# Redesigning an antibody against a ribonuclease P protein

The target, ribonuclease P protein component from Rhodobacterales: MTPPEAPVDGKNHPGDMPPAASVCAPEPLTVLRKRSDFLKAARACRQGTSSMMVQARKRAPDEANGIRVGFTCSKKVGNAVARNRAKRRLREAARAVLPVNGQDGWDYVLIGRAEVTAARPFDLLAADLRYALRKIHGAGT

The starting antibody Fv: VH: QVQLQESGPGLVKPSETLSLTCSISGVSIRSQDWSWIRQSPGKGLEWIGYIDVIEDTSYNPSLKSRLTISVDTSKNQFSLKITSVTAADTAVYYCASDEHYSTEEDEYWGQGTPVTVSS VL: EIVLTQSPATLSVSPGGRASLSCRASQSIYDGFSWYQQKPGQAPRLVIYGASKRATDISPRFSGSRSGTDFNLTISRMQSGDFAVYFCQQSENRHITFGQGTKLEIK

The site combines a helix bearing Arg35, Phe38 and Leu39, strands bearing Arg46, Met53 and Thr72, a stretch from Ser74 to Val81 that includes two lysines, and a loop around Arg113. Numbering is sequential along each chain; antibody residues are marked heavy or light, and all others are the target's.

Every structure and binding change here is computed, not measured. Each step is compared with the current lead, initially the starting antibody.

## Step 1: heavy Asp52 to Gln; light Tyr30 to Asp and Asp31 to Ile

Heavy Asp52, in CDR-H2, forms a salt bridge with Lys76. In CDR-L1, light Tyr30 rests on Val81 and light Asp31 hydrogen-bonds to the Ala80 backbone. The replacements are predicted to be very harmful. No reliable pose emerges, perhaps because both loops lose their grip together.

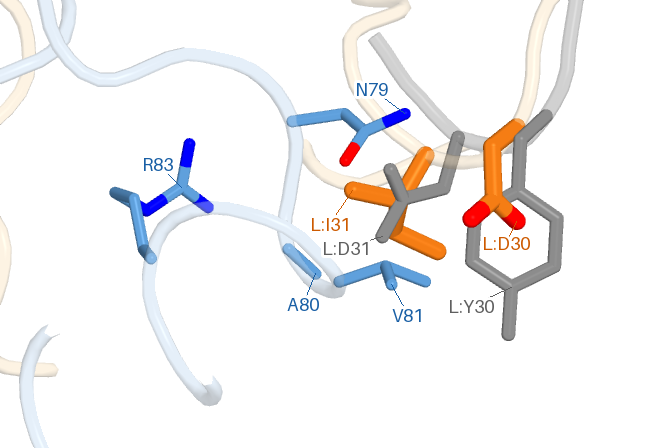
Light Tyr30 to Asp and Asp31 to Ile, overlaid near Ala80 and Val81, with old side chains gray, new ones orange and target residues blue. Only one of the repeated predictions is pictured each time, with dashes for its possible hydrogen bonds; some don't hold up in repeat predictions, and the text doesn't count them.

## Step 2: heavy Ile54 to Ser; light Arg94 to Ser

Heavy Ile54 lies against Met53 and Arg113. Light Arg94, in CDR-L3, hydrogen-bonds to the Lys76 backbone despite their like charges. The modelled interaction gets weaker and the pose uncertain; serine may be too short to keep these contacts.

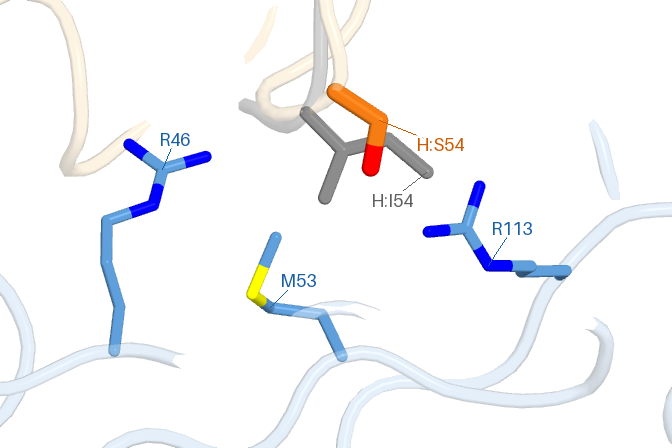
Heavy Ile54 to Ser, overlaid near Met53 and Arg113.

## Step 3: heavy Arg30 to Tyr, Val53 to Tyr and Asp98 to Leu

Heavy Arg30, in CDR-H1, hydrogen-bonds to the Ala44 backbone, heavy Val53 touches Ile111, and heavy Asp98, in CDR-H3, pairs with Lys75. This set is predicted to destabilize the complex greatly. Without a dependable structure, crowding and the lost salt bridge are only suspects.

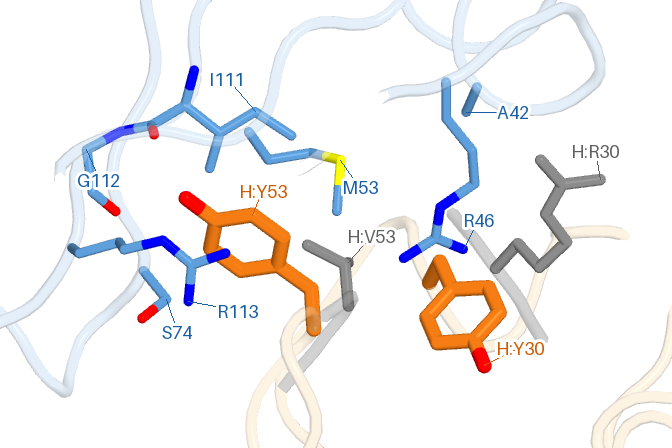
Heavy Arg30 and Val53 to Tyr, overlaid near Arg46 and Ile111.

## Step 4: heavy Ile54 to Asp and His100 to Glu; light Arg94 to Asp

Heavy His100 hydrogen-bonds to Thr72 and Cys73, heavy Ile54 meets Met53, and light Arg94 meets Lys76. Predicted binding diminishes sharply, leaving no clear pose. Acids apparently do not suit a basic target just anywhere.

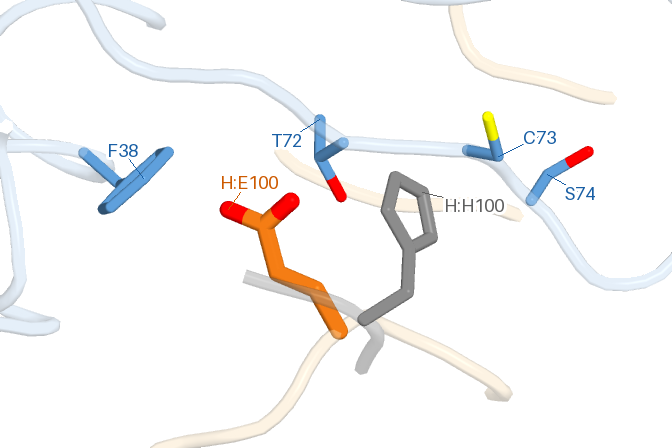
Heavy His100 to Glu, overlaid near Thr72, Cys73 and Ser74.

## Step 5: heavy Ser31 to Asp, Asp52 to Asn and His100 to Tyr

Heavy Ser31 grazes Leu39 and Ala42, heavy Asp52 pairs with Lys76, and heavy His100 lies along Cys73 and Ser74. The modelled interaction gets much weaker and placement is doubtful. A charge beside nonpolar residues, or the larger ring, could be responsible.

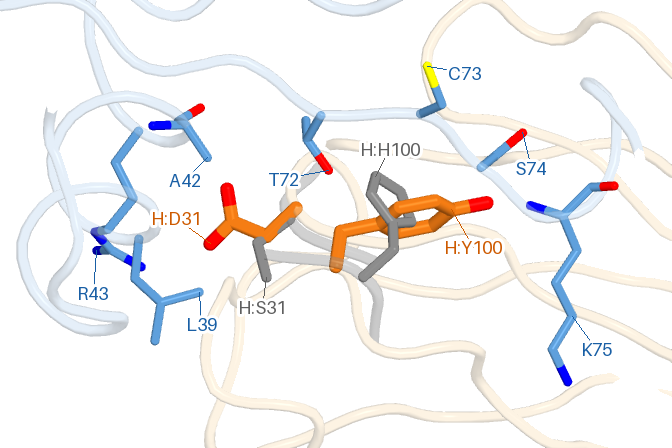
Heavy Ser31 to Asp and His100 to Tyr, overlaid near Leu39 and Cys73.

## Step 6: heavy Asp33 to Ala and Tyr101 to Arg

Heavy Asp33 brushes Ser74 and Lys75, while heavy Tyr101 nestles against Phe38, Leu39 and Thr72. The pair is predicted to be strongly harmful. No trustworthy complex results; arginine probably suits this greasy patch poorly.

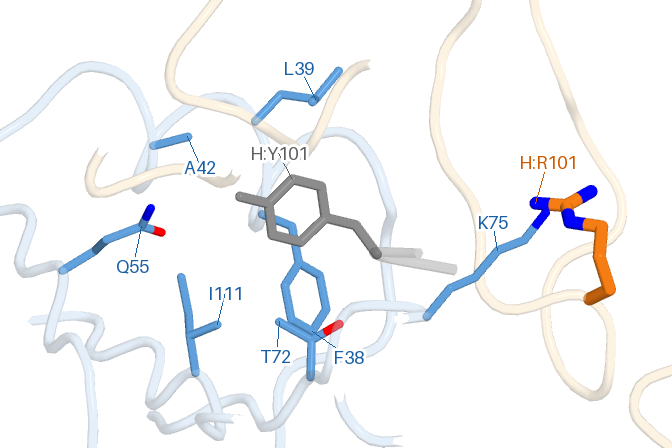
Heavy Tyr101 to Arg, overlaid near Phe38, Leu39 and Thr72.

## Step 7: heavy Asp98 to Tyr and Tyr101 to Leu; light Tyr30 to Phe

These residues contact Lys75, the Phe38 patch and Val81, respectively. Together the replacements are predicted to diminish binding greatly, with no settled pose. Losing a salt bridge and a ring seems costlier than losing one hydroxyl, though the effects are inseparable.

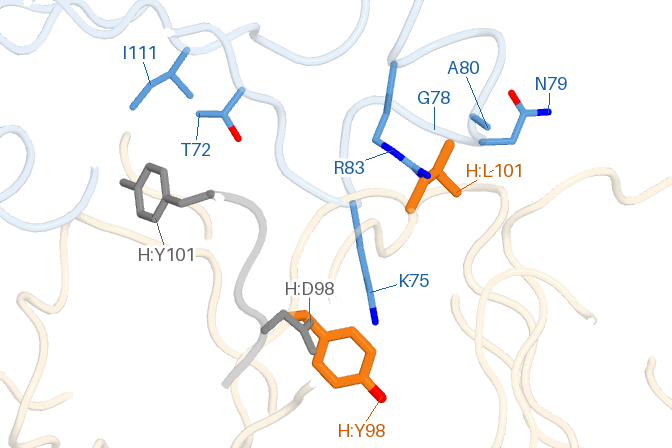
Heavy Asp98 to Tyr and Tyr101 to Leu, overlaid near Thr72 and Lys75.

## Step 8: heavy Ser102 to Asp; light Arg94 to Gln

Heavy Ser102 just reaches Arg35, and light Arg94 leans on Lys76. The change is predicted to destabilize the complex. The charges look more complementary, but the pose is unreliable; as in step 2, the arginine's backbone hydrogen bond may be missed.

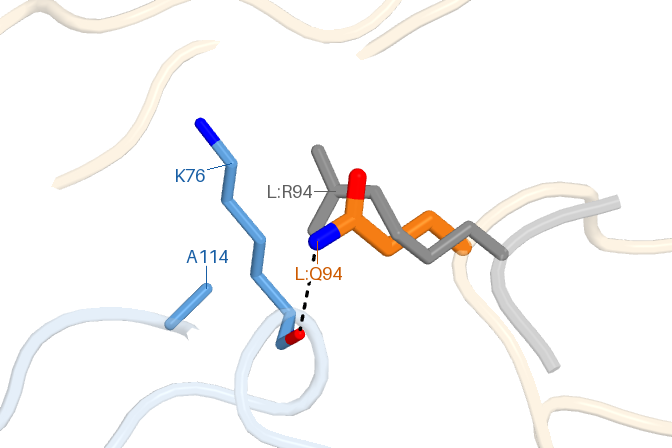
Light Arg94 to Gln, with Lys76 and Ala114.

## Step 9: heavy Asp56 to Arg, Asp98 to Phe and Tyr101 to Phe

The aspartates pair with Arg113 and Lys75, and heavy Tyr101 covers Phe38. A much weaker modelled interaction follows, without a firm pose. Lost salt bridges and repulsion from Arg113 could explain it, leaving the effect of heavy Phe101 unknown.

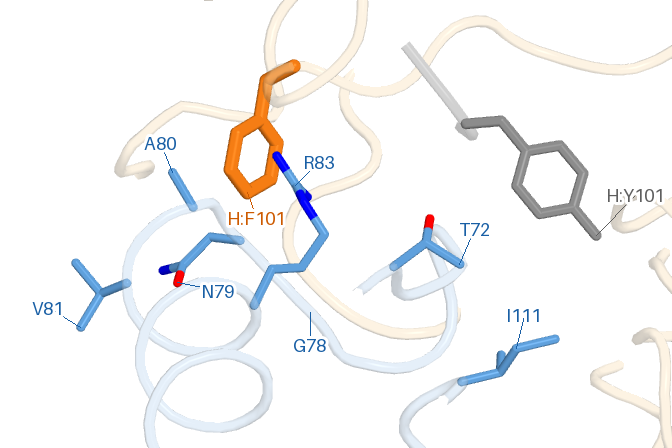
Heavy Tyr101 to Phe, overlaid with Thr72, Asn79 and Ile111.

## Step 10: heavy Arg30 to Asn and Ile54 to Pro; light Asp31 to Trp

Heavy Arg30 and light Asp31 hydrogen-bond to the backbones of Ala44 and Ala80, and heavy Ile54 touches Met53. The trio is predicted to be very harmful. The pose is unresolved; proline may distort CDR-H2, and tryptophan may not fit.

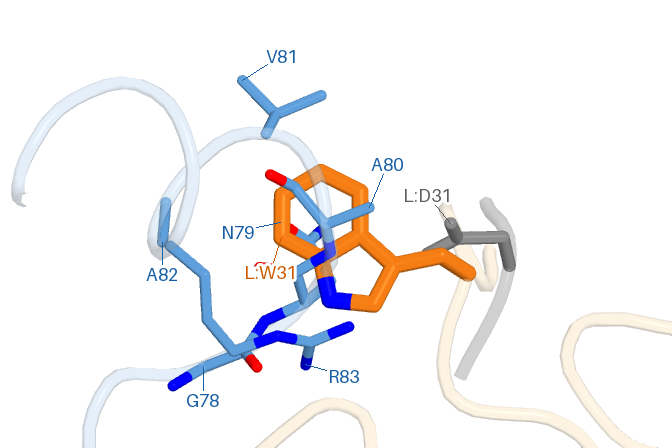
Light Asp31 to Trp, overlaid near Ala80 and Val81.

## Step 11: heavy Ile54 to Ser and His100 to Ile

Heavy Ile54 contacts Met53 and Arg113, and heavy His100 contacts Thr72, Cys73 and Ser74. This pair is predicted to boost binding and becomes the current lead.

Heavy Ser54 still touches Arg113. Heavy Ile100 gives up Cys73 but keeps its backbone hydrogen bond to Thr72. Heavy Tyr101 gains Ala42 and a hydrogen bond to Gln55, and heavy Asp33 settles against Ser74. Isoleucine may let CDR-H3 seat better, though neither replacement is tested alone. Heavy Ser54 is evidently tolerable here, which shifts suspicion in step 2 toward light Ser94.

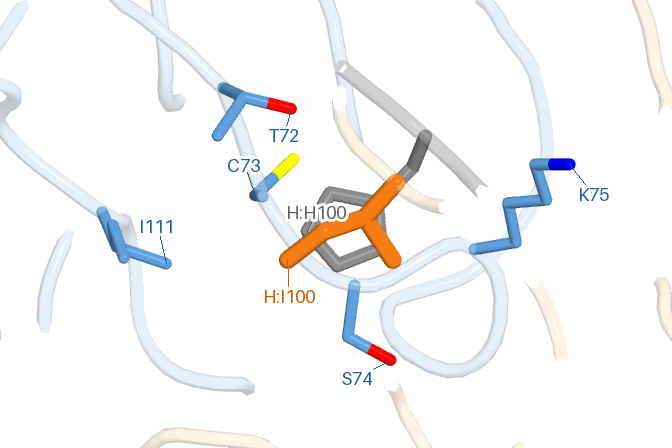
Heavy His100 to Ile, with Thr72, Ser74 and Ile111.

## Step 12: heavy Tyr101 to Leu; light Tyr30 to Leu

Heavy Tyr101 now spans the Phe38 patch and Gln55, while light Tyr30 rests on Val81. The leucines are predicted to destabilize the complex severely, and no convincing pose remains. Hydrophobicity alone probably cannot replace a tyrosine's reach and hydroxyl.

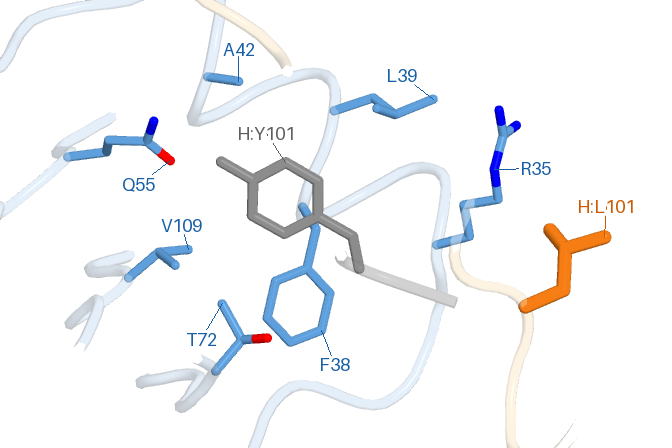
Heavy Tyr101 to Leu, overlaid near Phe38, Leu39 and Gln55.

## Step 13: heavy Ile100 to His; light Tyr30 to Met and Asp31 to Lys

Heavy Ile100 hydrogen-bonds to Thr72, and the light pair holds Val81 and Ala80. The modelled interaction gets far weaker, with its geometry in doubt. Restoring histidine may undo the previous gain, and lysine brings positive charge to a basic target.

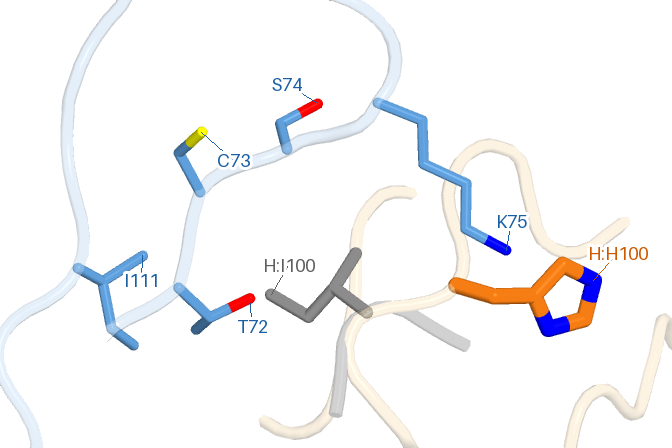
Heavy Ile100 to His, overlaid near Thr72 and Ser74.

## Step 14: light Glu92 to Leu and Arg94 to Ser

Light Glu92 hydrogen-bonds to Asn79, and light Arg94 now lies against Ala114. Predicted binding falls steeply. The pose is unreliable, but leucine's side chain cannot make that hydrogen bond and serine may fall short of Ala114.

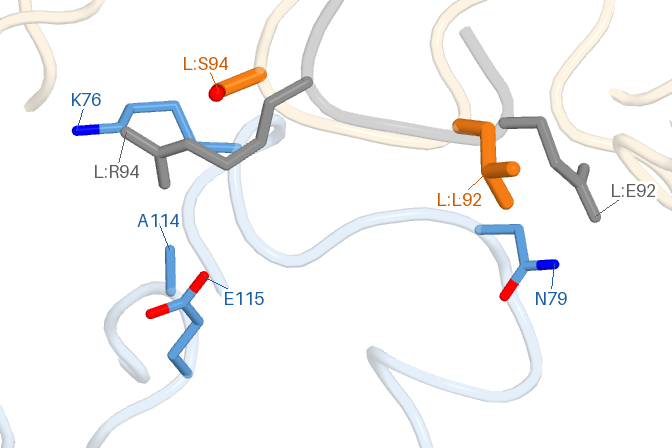
Light Glu92 to Leu and Arg94 to Ser, with Asn79 and Ala114.

## Step 15: heavy Asp98 to Tyr and Glu105 to Gln

Neither CDR-H3 acid has a stable target contact in the current lead. Replacing them is predicted to be very harmful and leaves the pose undefined. Contacts do not explain this; attraction to Lys75 and Lys76 may matter at a distance.

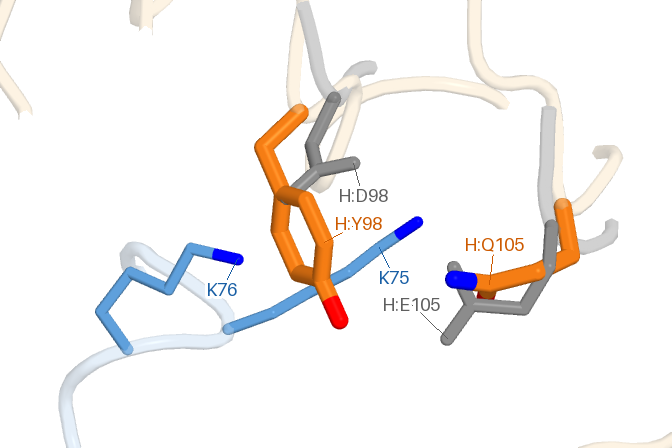
Heavy Asp98 to Tyr and Glu105 to Gln, overlaid near Lys75 and Lys76.

## Step 16: heavy Ser28 to Gln and Ser35 to Ala; light Asp31 to Leu

Heavy Ser28 skims Arg43, heavy Ser35 has no lasting contact, and light Asp31 hydrogen-bonds to Ala80. The set is predicted to diminish binding heavily. With no secure pose, the loss of that hydrogen bond is only the likeliest cause.

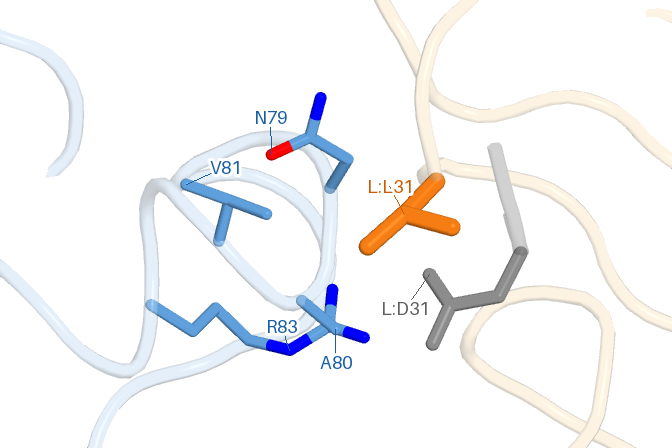
Light Asp31 to Leu, with Ala80 and Val81.

## Step 17: heavy Asp52 to Leu and Thr103 to Glu; light Asn93 to Ser

Heavy Asp52 no longer pairs with Lys76 and only grazes Ser74; the other two make no consistent contact. These replacements are predicted to stabilize the complex greatly, and all are kept.

Heavy Leu52 presses against Lys76. Heavy Glu55 gains Met53, and heavy Asp56 gains packing on Arg113 and a hydrogen bond to the Ala114 backbone. Heavy Tyr50 loses its hydrogen bond to Lys76, heavy Val53 leaves Ile111, and heavy Asp33 stops packing against Ser74.

Leucine plausibly suits the lysine's hydrocarbon stem better than the polar glutamine and asparagine tried earlier, in other combinations. Heavy Glu103 and light Ser93 still lack stable contacts but could contribute through charge or loop shape, so the credit cannot be divided.

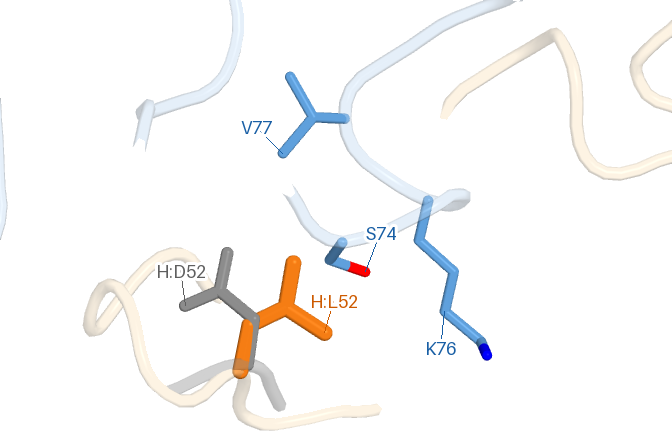
Heavy Asp52 to Leu, with Ser74, Lys76 and Val77.

## The resulting design

The best design, from step 17, carries heavy Leu52, Ser54, Ile100 and Glu103, and light Ser93. It is predicted to bind far better than the start, with a confidently modelled interface.

Its sequence: VH: QVQLQESGPGLVKPSETLSLTCSISGVSIRSQDWSWIRQSPGKGLEWIGYILVSEDTSYNPSLKSRLTISVDTSKNQFSLKITSVTAADTAVYYCASDEIYSEEEDEYWGQGTPVTVSS VL: EIVLTQSPATLSVSPGGRASLSCRASQSIYDGFSWYQQKPGQAPRLVIYGASKRATDISPRFSGSRSGTDFNLTISRMQSGDFAVYFCQQSESRHITFGQGTKLEIK

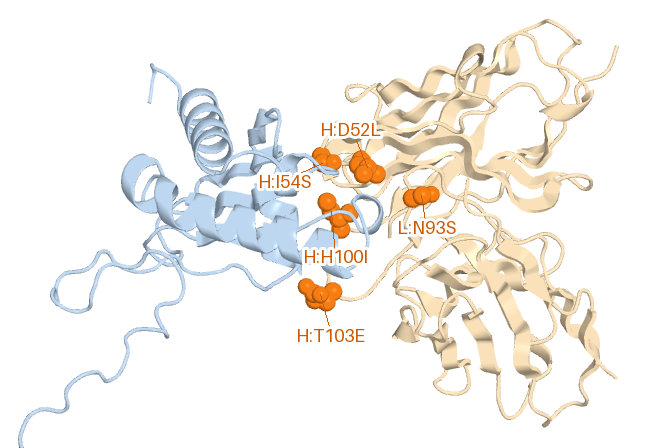
The final complex, target pale blue and antibody pale orange, with changed side chains as orange spheres.

## What this target wants

The predictions favor a nonpolar CDR-H3 core: heavy Ile100 against Thr72, Ser74 and Ile111, and heavy Tyr101 across Phe38, Leu39 and Ala42, hydrogen-bonded to Gln55. Around it, they favor well-placed acids, with heavy Glu55, Asp98, Glu99 and Glu105 pairing with Arg46, Lys76, Arg35 and Lys75, respectively. Heavy Tyr50 and Leu52 and light Ile96 pack around Lys76, while small heavy Ser54 and acidic heavy Asp56 meet Arg113.

On the light chain, they favor keeping aromatic Tyr30 on Val81, acidic Asp31 and Glu92 hydrogen-bonded to Ala80 and Asn79, and long Arg94 against Ala114.

They disfavor replacing the two loop tyrosines, heavy Tyr101 and light Tyr30, stripping CDR-H3 of acids, adding positive charge, or putting acids at packing positions. Because every replacement came in company, these preferences are inferences from combinations.